# Antibody swaps against reactive intermediate/imine deaminase

The target is reactive intermediate/imine deaminase: MEFITATEAPAAIGPYSHAVVRNGLAYCSGALPLDPASMALVDGIEGQSEQVIKNMTAVLEAAGSSLNKVVKTTIFLSDMGDFPVVNRVYAAAFGEHKPARSTVQVAALPLGALIEIECIAEVE

The starting antibody Fv, with heavy (HC) and light (LC) chains each numbered sequentially, is: VH: EVQLVESGGGVVQPGGSLRLSCAASGFTFDDYMMSWIRQAPGKGLEWVSGIFPGSDKGYYRDSVKGRFTISRDNSRKTLYLQMNSLRAEDTAVYYCARPTDENPYERNFAYWGQGTTVTVSS VL: DIVMTQTPLSLPVTPGEPASISCRSNQDLRDSNGDNLLEWYLQKPGQSPRLLIYKASTRASGVPDRFSGSGAGTDFTLRISRVEAEDVGVYYCMQSRQIPFTFGQGTKVDIK

Predicted complex (target, then binder):
Amino acid sequence: MEFITATEAPAAIGPYSHAVVRNGLAYCSGALPLDPASMALVDGIEGQSEQVIKNMTAVLEAAGSSLNKVVKTTIFLSDMGDFPVVNRVYAAAFGEHKPARSTVQVAALPLGALIEIECIAEVE
Amino acid sequence: EVQLVESGGGVVQPGGSLRLSCAASGFTFDDYMMSWIRQAPGKGLEWVSGIFPGSDKGYYRDSVKGRFTISRDNSRKTLYLQMNSLRAEDTAVYYCARPTDENPYERNFAYWGQGTTVTVSS
Amino acid sequence: DIVMTQTPLSLPVTPGEPASISCRSNQDLRDSNGDNLLEWYLQKPGQSPRLLIYKASTRASGVPDRFSGSGAGTDFTLRISRVEAEDVGVYYCMQSRQIPFTFGQGTKVDIK
């Protein structure tokens, strides 16, 4: 079992790894929309969606994976009304690759974030 | 109850090294962001470095990046600052600090040690 | 980096009278929750700093109610409703919105 720390992603803010690799799969922690250098939340749902995917990409790359190897995503939203914006940013990032996906609205996210995304990906 | 005690300060020549320690007690050390703040003689406060819970990635002000390394040892409940390539402008009292208990994401400085003095002079 | 500017830098006071200190940032300090990530600290002579106010207006535990914080966005004020002799020292504002965290230059409060 390999524990992954991605230097290009925001530091973990609790007792967890960015990802754990086992049996050819990376189990990635939920990415928050923090700027990795300033640890500030990016403004607005469109910017937060872009930053979450950027942070998730950094974790995947540190684990030896990539967006096109993602098999499952789970999207956590503070407001389901944001889904159209999130879906547009998500579609642009994944392109023709279409992982399995769940989307849910939650009562709150860490730091008051508007979006968090976790994923599972293949490692080669 | 909450107690932070800095040590490891001293007098060193430019280019030298020092390692500061901050011994923590009276709280669950593992759960908090920890920071180093410094104050040059007769000057204001300056945040130097911070480290989040569960991570060994440090964050730094630009003037110390590459020279200073923050770390934490949760088993010993101790925060460290390794200072290399010291310069005259690094002369200061160094404080460690921890945030309020209000929520797990607080980044303010509610608790401070009494500080340890670093003097860099030729 | 976010630049914090305090005025005045020196504030002579008479005990029993009000005092106020201004802090301005070059960037908006609100987070996604609408909280203003601005703190005030007091450093009394020969002591470590003490947190007075966080989130622009919330008093820290044990801080007397004569201290109050106000403001939003880029402009903030610390007020002391009636200054006491024990309030002398240097007052700093700080932003915790983003790393690096940055302090104002300090305001030295002294008895006239």

Every structure and outcome here comes from computational prediction, with nothing measured in an assay.

## The light-chain loops and their heavy-chain neighbors

Q: What does leucine do in place of LC Asp31, in CDR-L1?

A: The modelled interface improves greatly. Aspartate makes no lasting contact, whereas leucine rests against target Leu41 and Leu111, a greasy patch that probably suits it better than a charge. This design becomes the template, the base for further swaps.

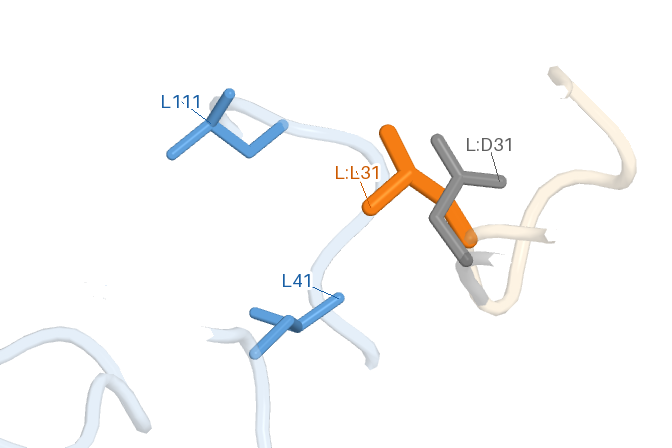
Leucine in place of LC Asp31 beside target Leu41 and Leu111, with the old side chain gray, the new one orange and target residues blue. Each close-up shows one of several predicted models, with close polar atoms joined by dashes; the discussion ignores those that don't recur across predictions.

Q: What about glutamate in place of HC Tyr105 (CDR-H3), with leucine in place of LC Ile99 (CDR-L3)?

A: The predicted effect is neutral, so the template stays. Tyrosine lies against target Ile13, Pro110 and Leu111, while glutamate keeps only Leu111. LC Leu99 preserves isoleucine's backbone hydrogen bond to target Ser38 and its packing against Ser38 and Met39.

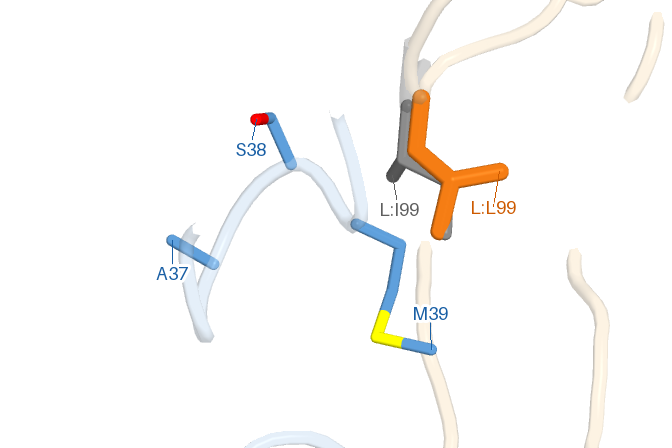
Leucine in place of LC Ile99, with target Ala37, Ser38 and Met39.

## CDR-H2 and CDR-H3

Q: Suppose leucine in place of LC Ile99 comes with threonine in place of HC Tyr59, in CDR-H2?

A: Predicted affinity decreases sharply, and both are dropped. Tyrosine hydrogen-bonds to the backbone of target Ala11 and Pro36 and lies against Ala11, Ala37 and Met39. Threonine holds none of these contacts. LC Leu99 again keeps its own, so threonine's short reach is the likelier cause.

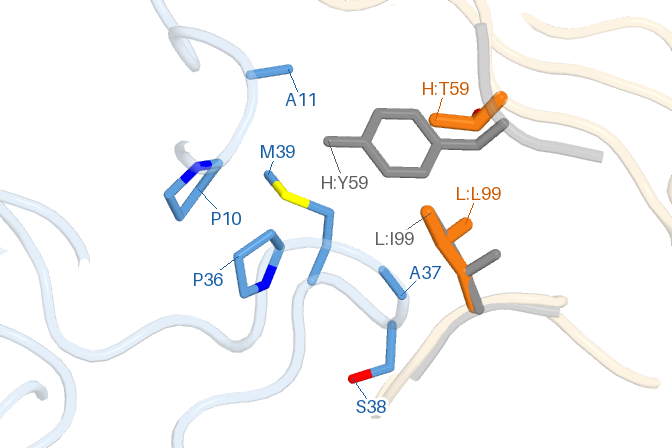
Leucine in place of LC Ile99 and threonine in place of HC Tyr59, with target Ala11, Pro36, Ser38 and Met39.

Q: How does arginine fare in place of HC Ser55 (CDR-H2), with phenylalanine in place of HC Tyr105?

A: The modelled interface holds level, and the template stands. Arginine gives up serine's contact with target Ala11. Phenylalanine retains all of tyrosine's packing, suggesting that the hydroxyl is dispensable.

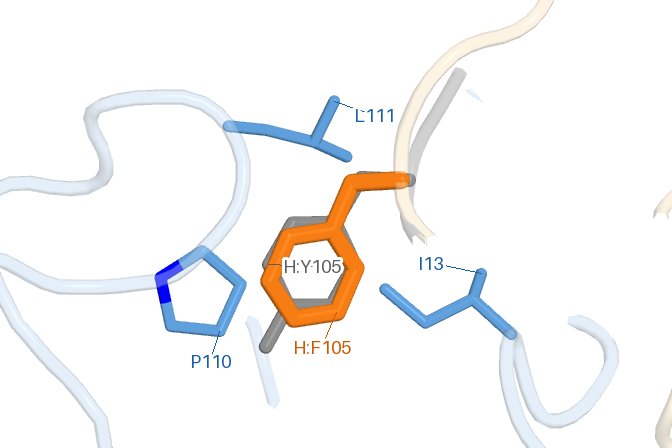
Phenylalanine in place of HC Tyr105, with target Ile13, Pro110 and Leu111.

Q: And leucine in place of HC Tyr59, with tryptophan in place of HC Tyr105?

A: The pair is computed to be unfavorable and is set aside. Tryptophan meets the same target residues as the ring it replaces. Leucine keeps only target Met39 and has no hydroxyl for the backbone hydrogen bonds, which probably explains the decline.

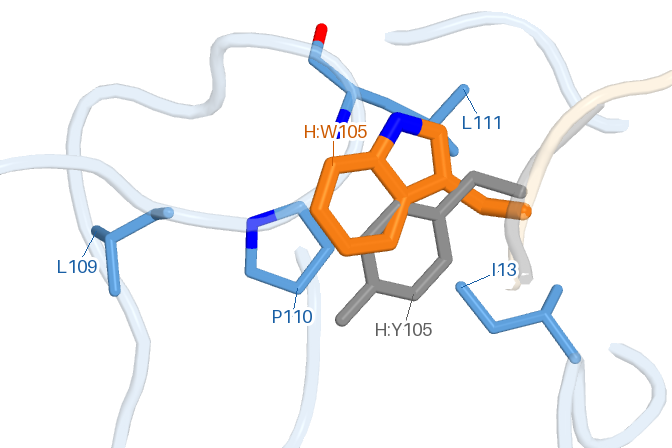
Tryptophan in place of HC Tyr105, with target Ile13, Leu109, Pro110 and Leu111.

Q: What follows from valine in place of HC Phe52 (CDR-H2) and arginine in place of LC Asn33 (CDR-L1)?

A: The modelled interface deteriorates, so neither is kept. Phenylalanine spans target Ala11, Ile13 and Met39, but valine reaches only Ile13. Arginine retains asparagine's contact with target Gly112 and adds Ser78. Nearby hydrogen bonds shift, with HC Tyr59 losing its bond to target Ala11. The missing ring may be responsible, though the swaps are not tested apart.

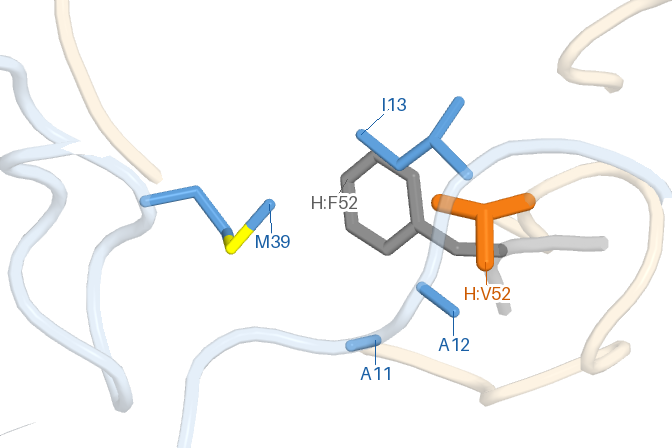
Valine in place of HC Phe52, with target Ala11, Ala12, Ile13 and Met39.

Q: What does glutamine alone do in place of HC Tyr59?

A: The predicted effect is strongly negative, and tyrosine stays. Glutamine can form hydrogen bonds, yet here it makes neither of tyrosine's and only grazes target Ala11, Ala37 and Met39. The position seems to need both a packing ring and a well-placed hydroxyl.

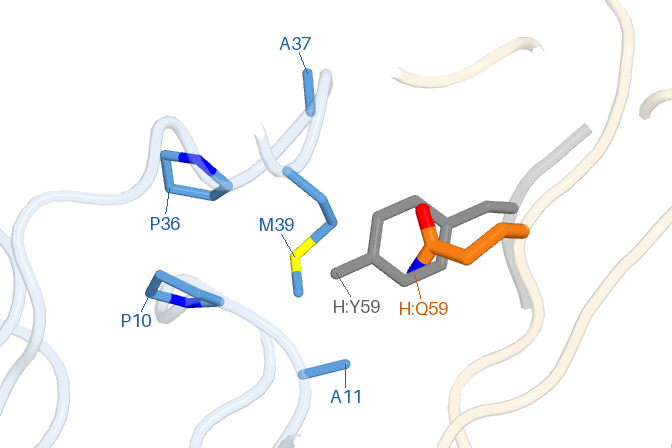
Glutamine in place of HC Tyr59, with target Ala11, Pro36, Ala37 and Met39.

Q: And serine alone in place of HC Tyr105?

A: Predicted affinity is essentially unchanged, as is the template. Serine keeps target Leu111 but loses Ile13 and Pro110. The ring apparently contributes little, a reminder that a visible contact need not be an important one.

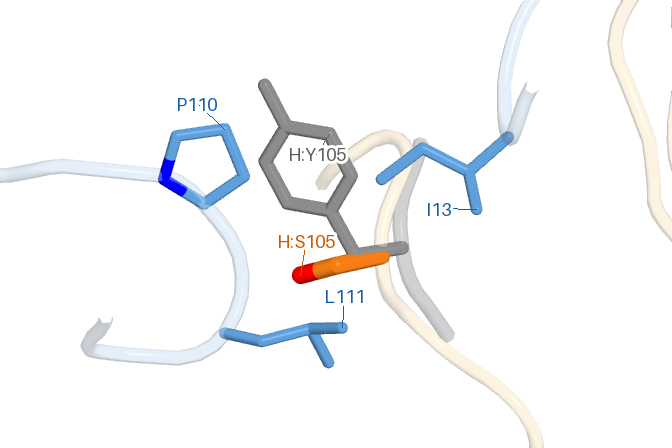
Serine in place of HC Tyr105, with target Ile13, Pro110 and Leu111.

Q: What happens with tyrosine in place of HC Gly54, in CDR-H2?

A: The swap is computed to be neutral and is not adopted. Glycine only brushes the target, while tyrosine settles against target Gly14 and Pro15. HC Pro53 meanwhile loses its packing on target Gly14, which may cancel the gain.

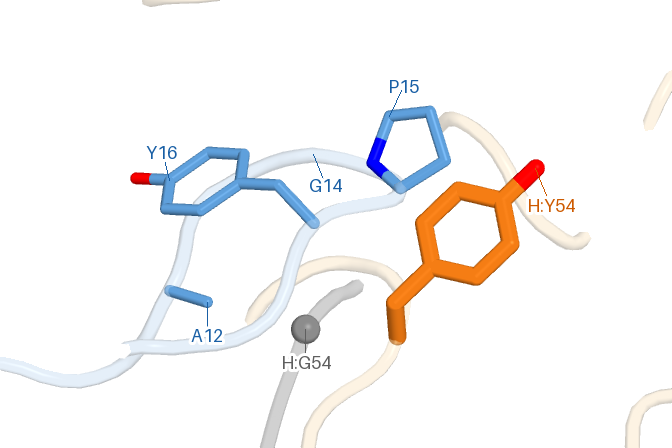
Tyrosine in place of HC Gly54, with target Ala12, Gly14, Pro15 and Tyr16.

## Across the heavy-chain loops and CDR-L3

Q: What of leucine in place of HC Asp31 (CDR-H1), with glutamate in place of HC Tyr105?

A: Predicted affinity increases, and both enter the template. Aspartate hardly reaches target Pro15, whereas leucine packs against its nonpolar ring. Glutamate again keeps only target Leu111. Since it brought no gain in its earlier pairing, leucine is the plausible source, though it is never tested alone.

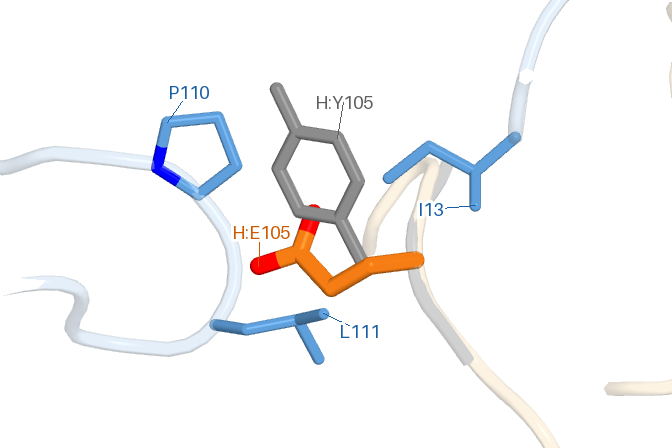
Glutamate in place of HC Tyr105, with target Ile13, Pro110 and Leu111.

Q: How does the design respond to glycine in place of HC Ser55 and leucine in place of HC Arg107 (CDR-H3)?

A: The predicted effect is severely negative, and both are discarded. In the template, serine touches target Ala11, and arginine lies against target Met39 and hydrogen-bonds to its backbone. The new design cannot be placed reliably on the target, so its contacts are unknown. Leucine's side chain cannot donate that bond, but glycine might also loosen CDR-H2.

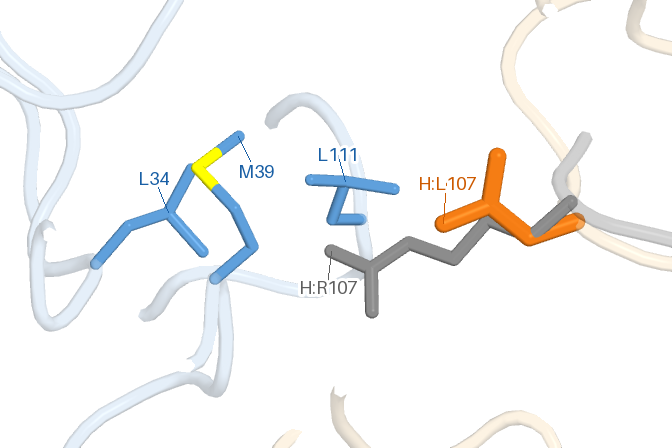
Leucine in place of HC Arg107, with target Leu34, Met39 and Leu111.

Q: What comes of leucine in place of both HC Phe109 (CDR-H3) and LC Ile99?

A: The modelled interface improves, making this the new template. Neither side chain at HC 109 has a stable target contact, and LC Leu99 repeats isoleucine's contacts. HC Pro104 gains packing against target Pro110, perhaps because CDR-H3 shifts, but the swapped residues' own contacts do not explain the result.

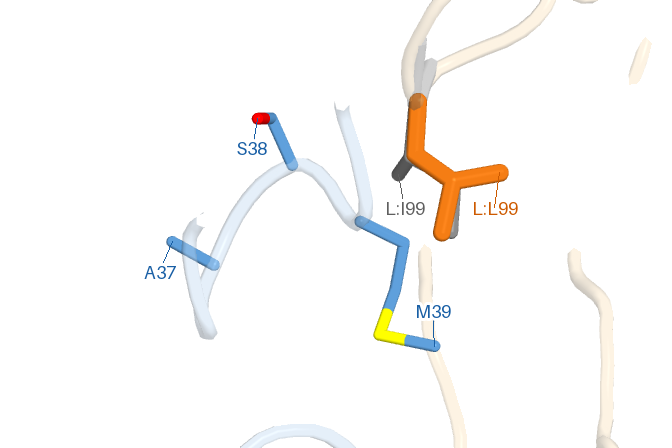
Leucine in place of LC Ile99, with target Ala37, Ser38 and Met39.

Q: What about lysine in place of HC Pro53 (CDR-H2), with tyrosine in place of HC Gly54?

A: The pair is computed to be highly unfavorable, and the template stands. Lysine keeps proline's contacts with target Ile13 and Gly14, and tyrosine again meets Gly14 and Pro15. Elsewhere, HC Pro104 loses target Pro110 and LC Leu31 loses target Leu41. Tyrosine alone was neutral on an earlier template, so losing proline's rigidity, alone or alongside the new bulk, may be the trouble.

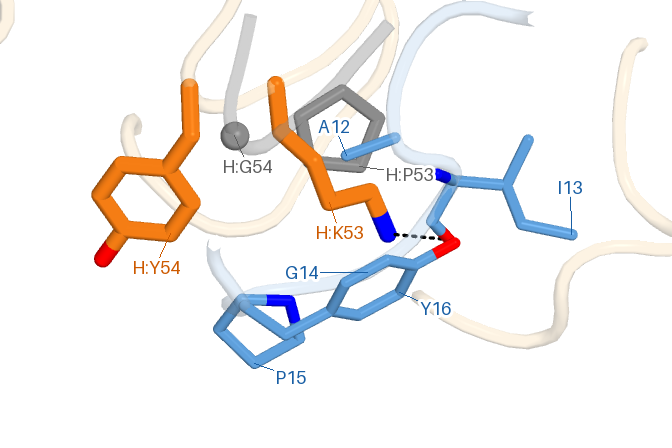
Lysine in place of HC Pro53 and tyrosine in place of HC Gly54, with target Ile13, Gly14 and Pro15.

Q: What does leucine do in place of HC Met33, in CDR-H1?

A: The predicted effect is negligible, so methionine stays. Neither of these similar nonpolar side chains makes sustained contact with the target.

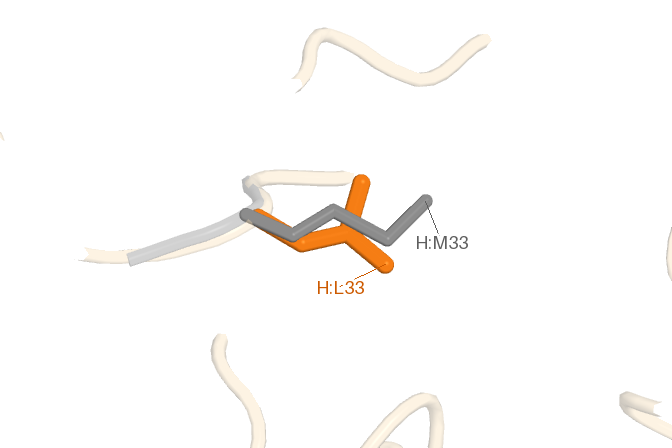
Leucine in place of HC Met33, with no target residue near enough to draw.

## The whole interface

The best design carries LC Leu31 and Leu99 with HC Leu31, Glu105 and Leu109, and its modelled interface is confidently predicted and far better than the starting one.

Its sequence is: VH: EVQLVESGGGVVQPGGSLRLSCAASGFTFDLYMMSWIRQAPGKGLEWVSGIFPGSDKGYYRDSVKGRFTISRDNSRKTLYLQMNSLRAEDTAVYYCARPTDENPEERNLAYWGQGTTVTVSS VL: DIVMTQTPLSLPVTPGEPASISCRSNQDLRLSNGDNLLEWYLQKPGQSPRLLIYKASTRASGVPDRFSGSGAGTDFTLRISRVEAEDVGVYYCMQSRQLPFTFGQGTKVDIK

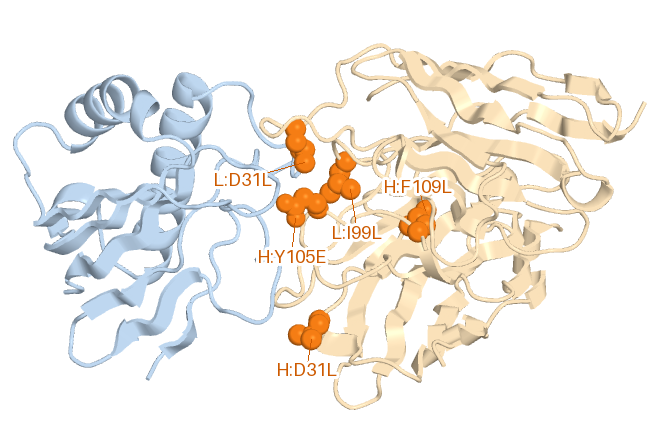
The final complex, with the target pale blue, the binder pale orange and side chains that differ from the start as orange spheres.

The predictions favor nonpolar side chains against this target's nonpolar loop surfaces: most clearly leucine at LC 31 against target Leu41 and Leu111, and probably leucine at HC 31 against target Pro15. They favor keeping HC Tyr59 and, on evidence from paired swaps, the ring of HC Phe52, the rigidity of HC Pro53 and the hydrogen-bond donor of HC Arg107. Together these grip target Ala11, Ile13, Gly14 and Met39.

HC 105 is tolerant, although its glutamate hydrogen-bonds to the backbone of target Leu111 and Gly112 in the final model. LC 99 takes isoleucine or leucine beside target Ser38. Two modelled polar anchors go untested: LC Arg97's salt bridge to target Asp43 and LC Ser32's hydrogen bond to target Gln48. Above all, the predictions argue against returning aspartate to LC 31 or trading HC Tyr59 for a smaller, nonaromatic residue.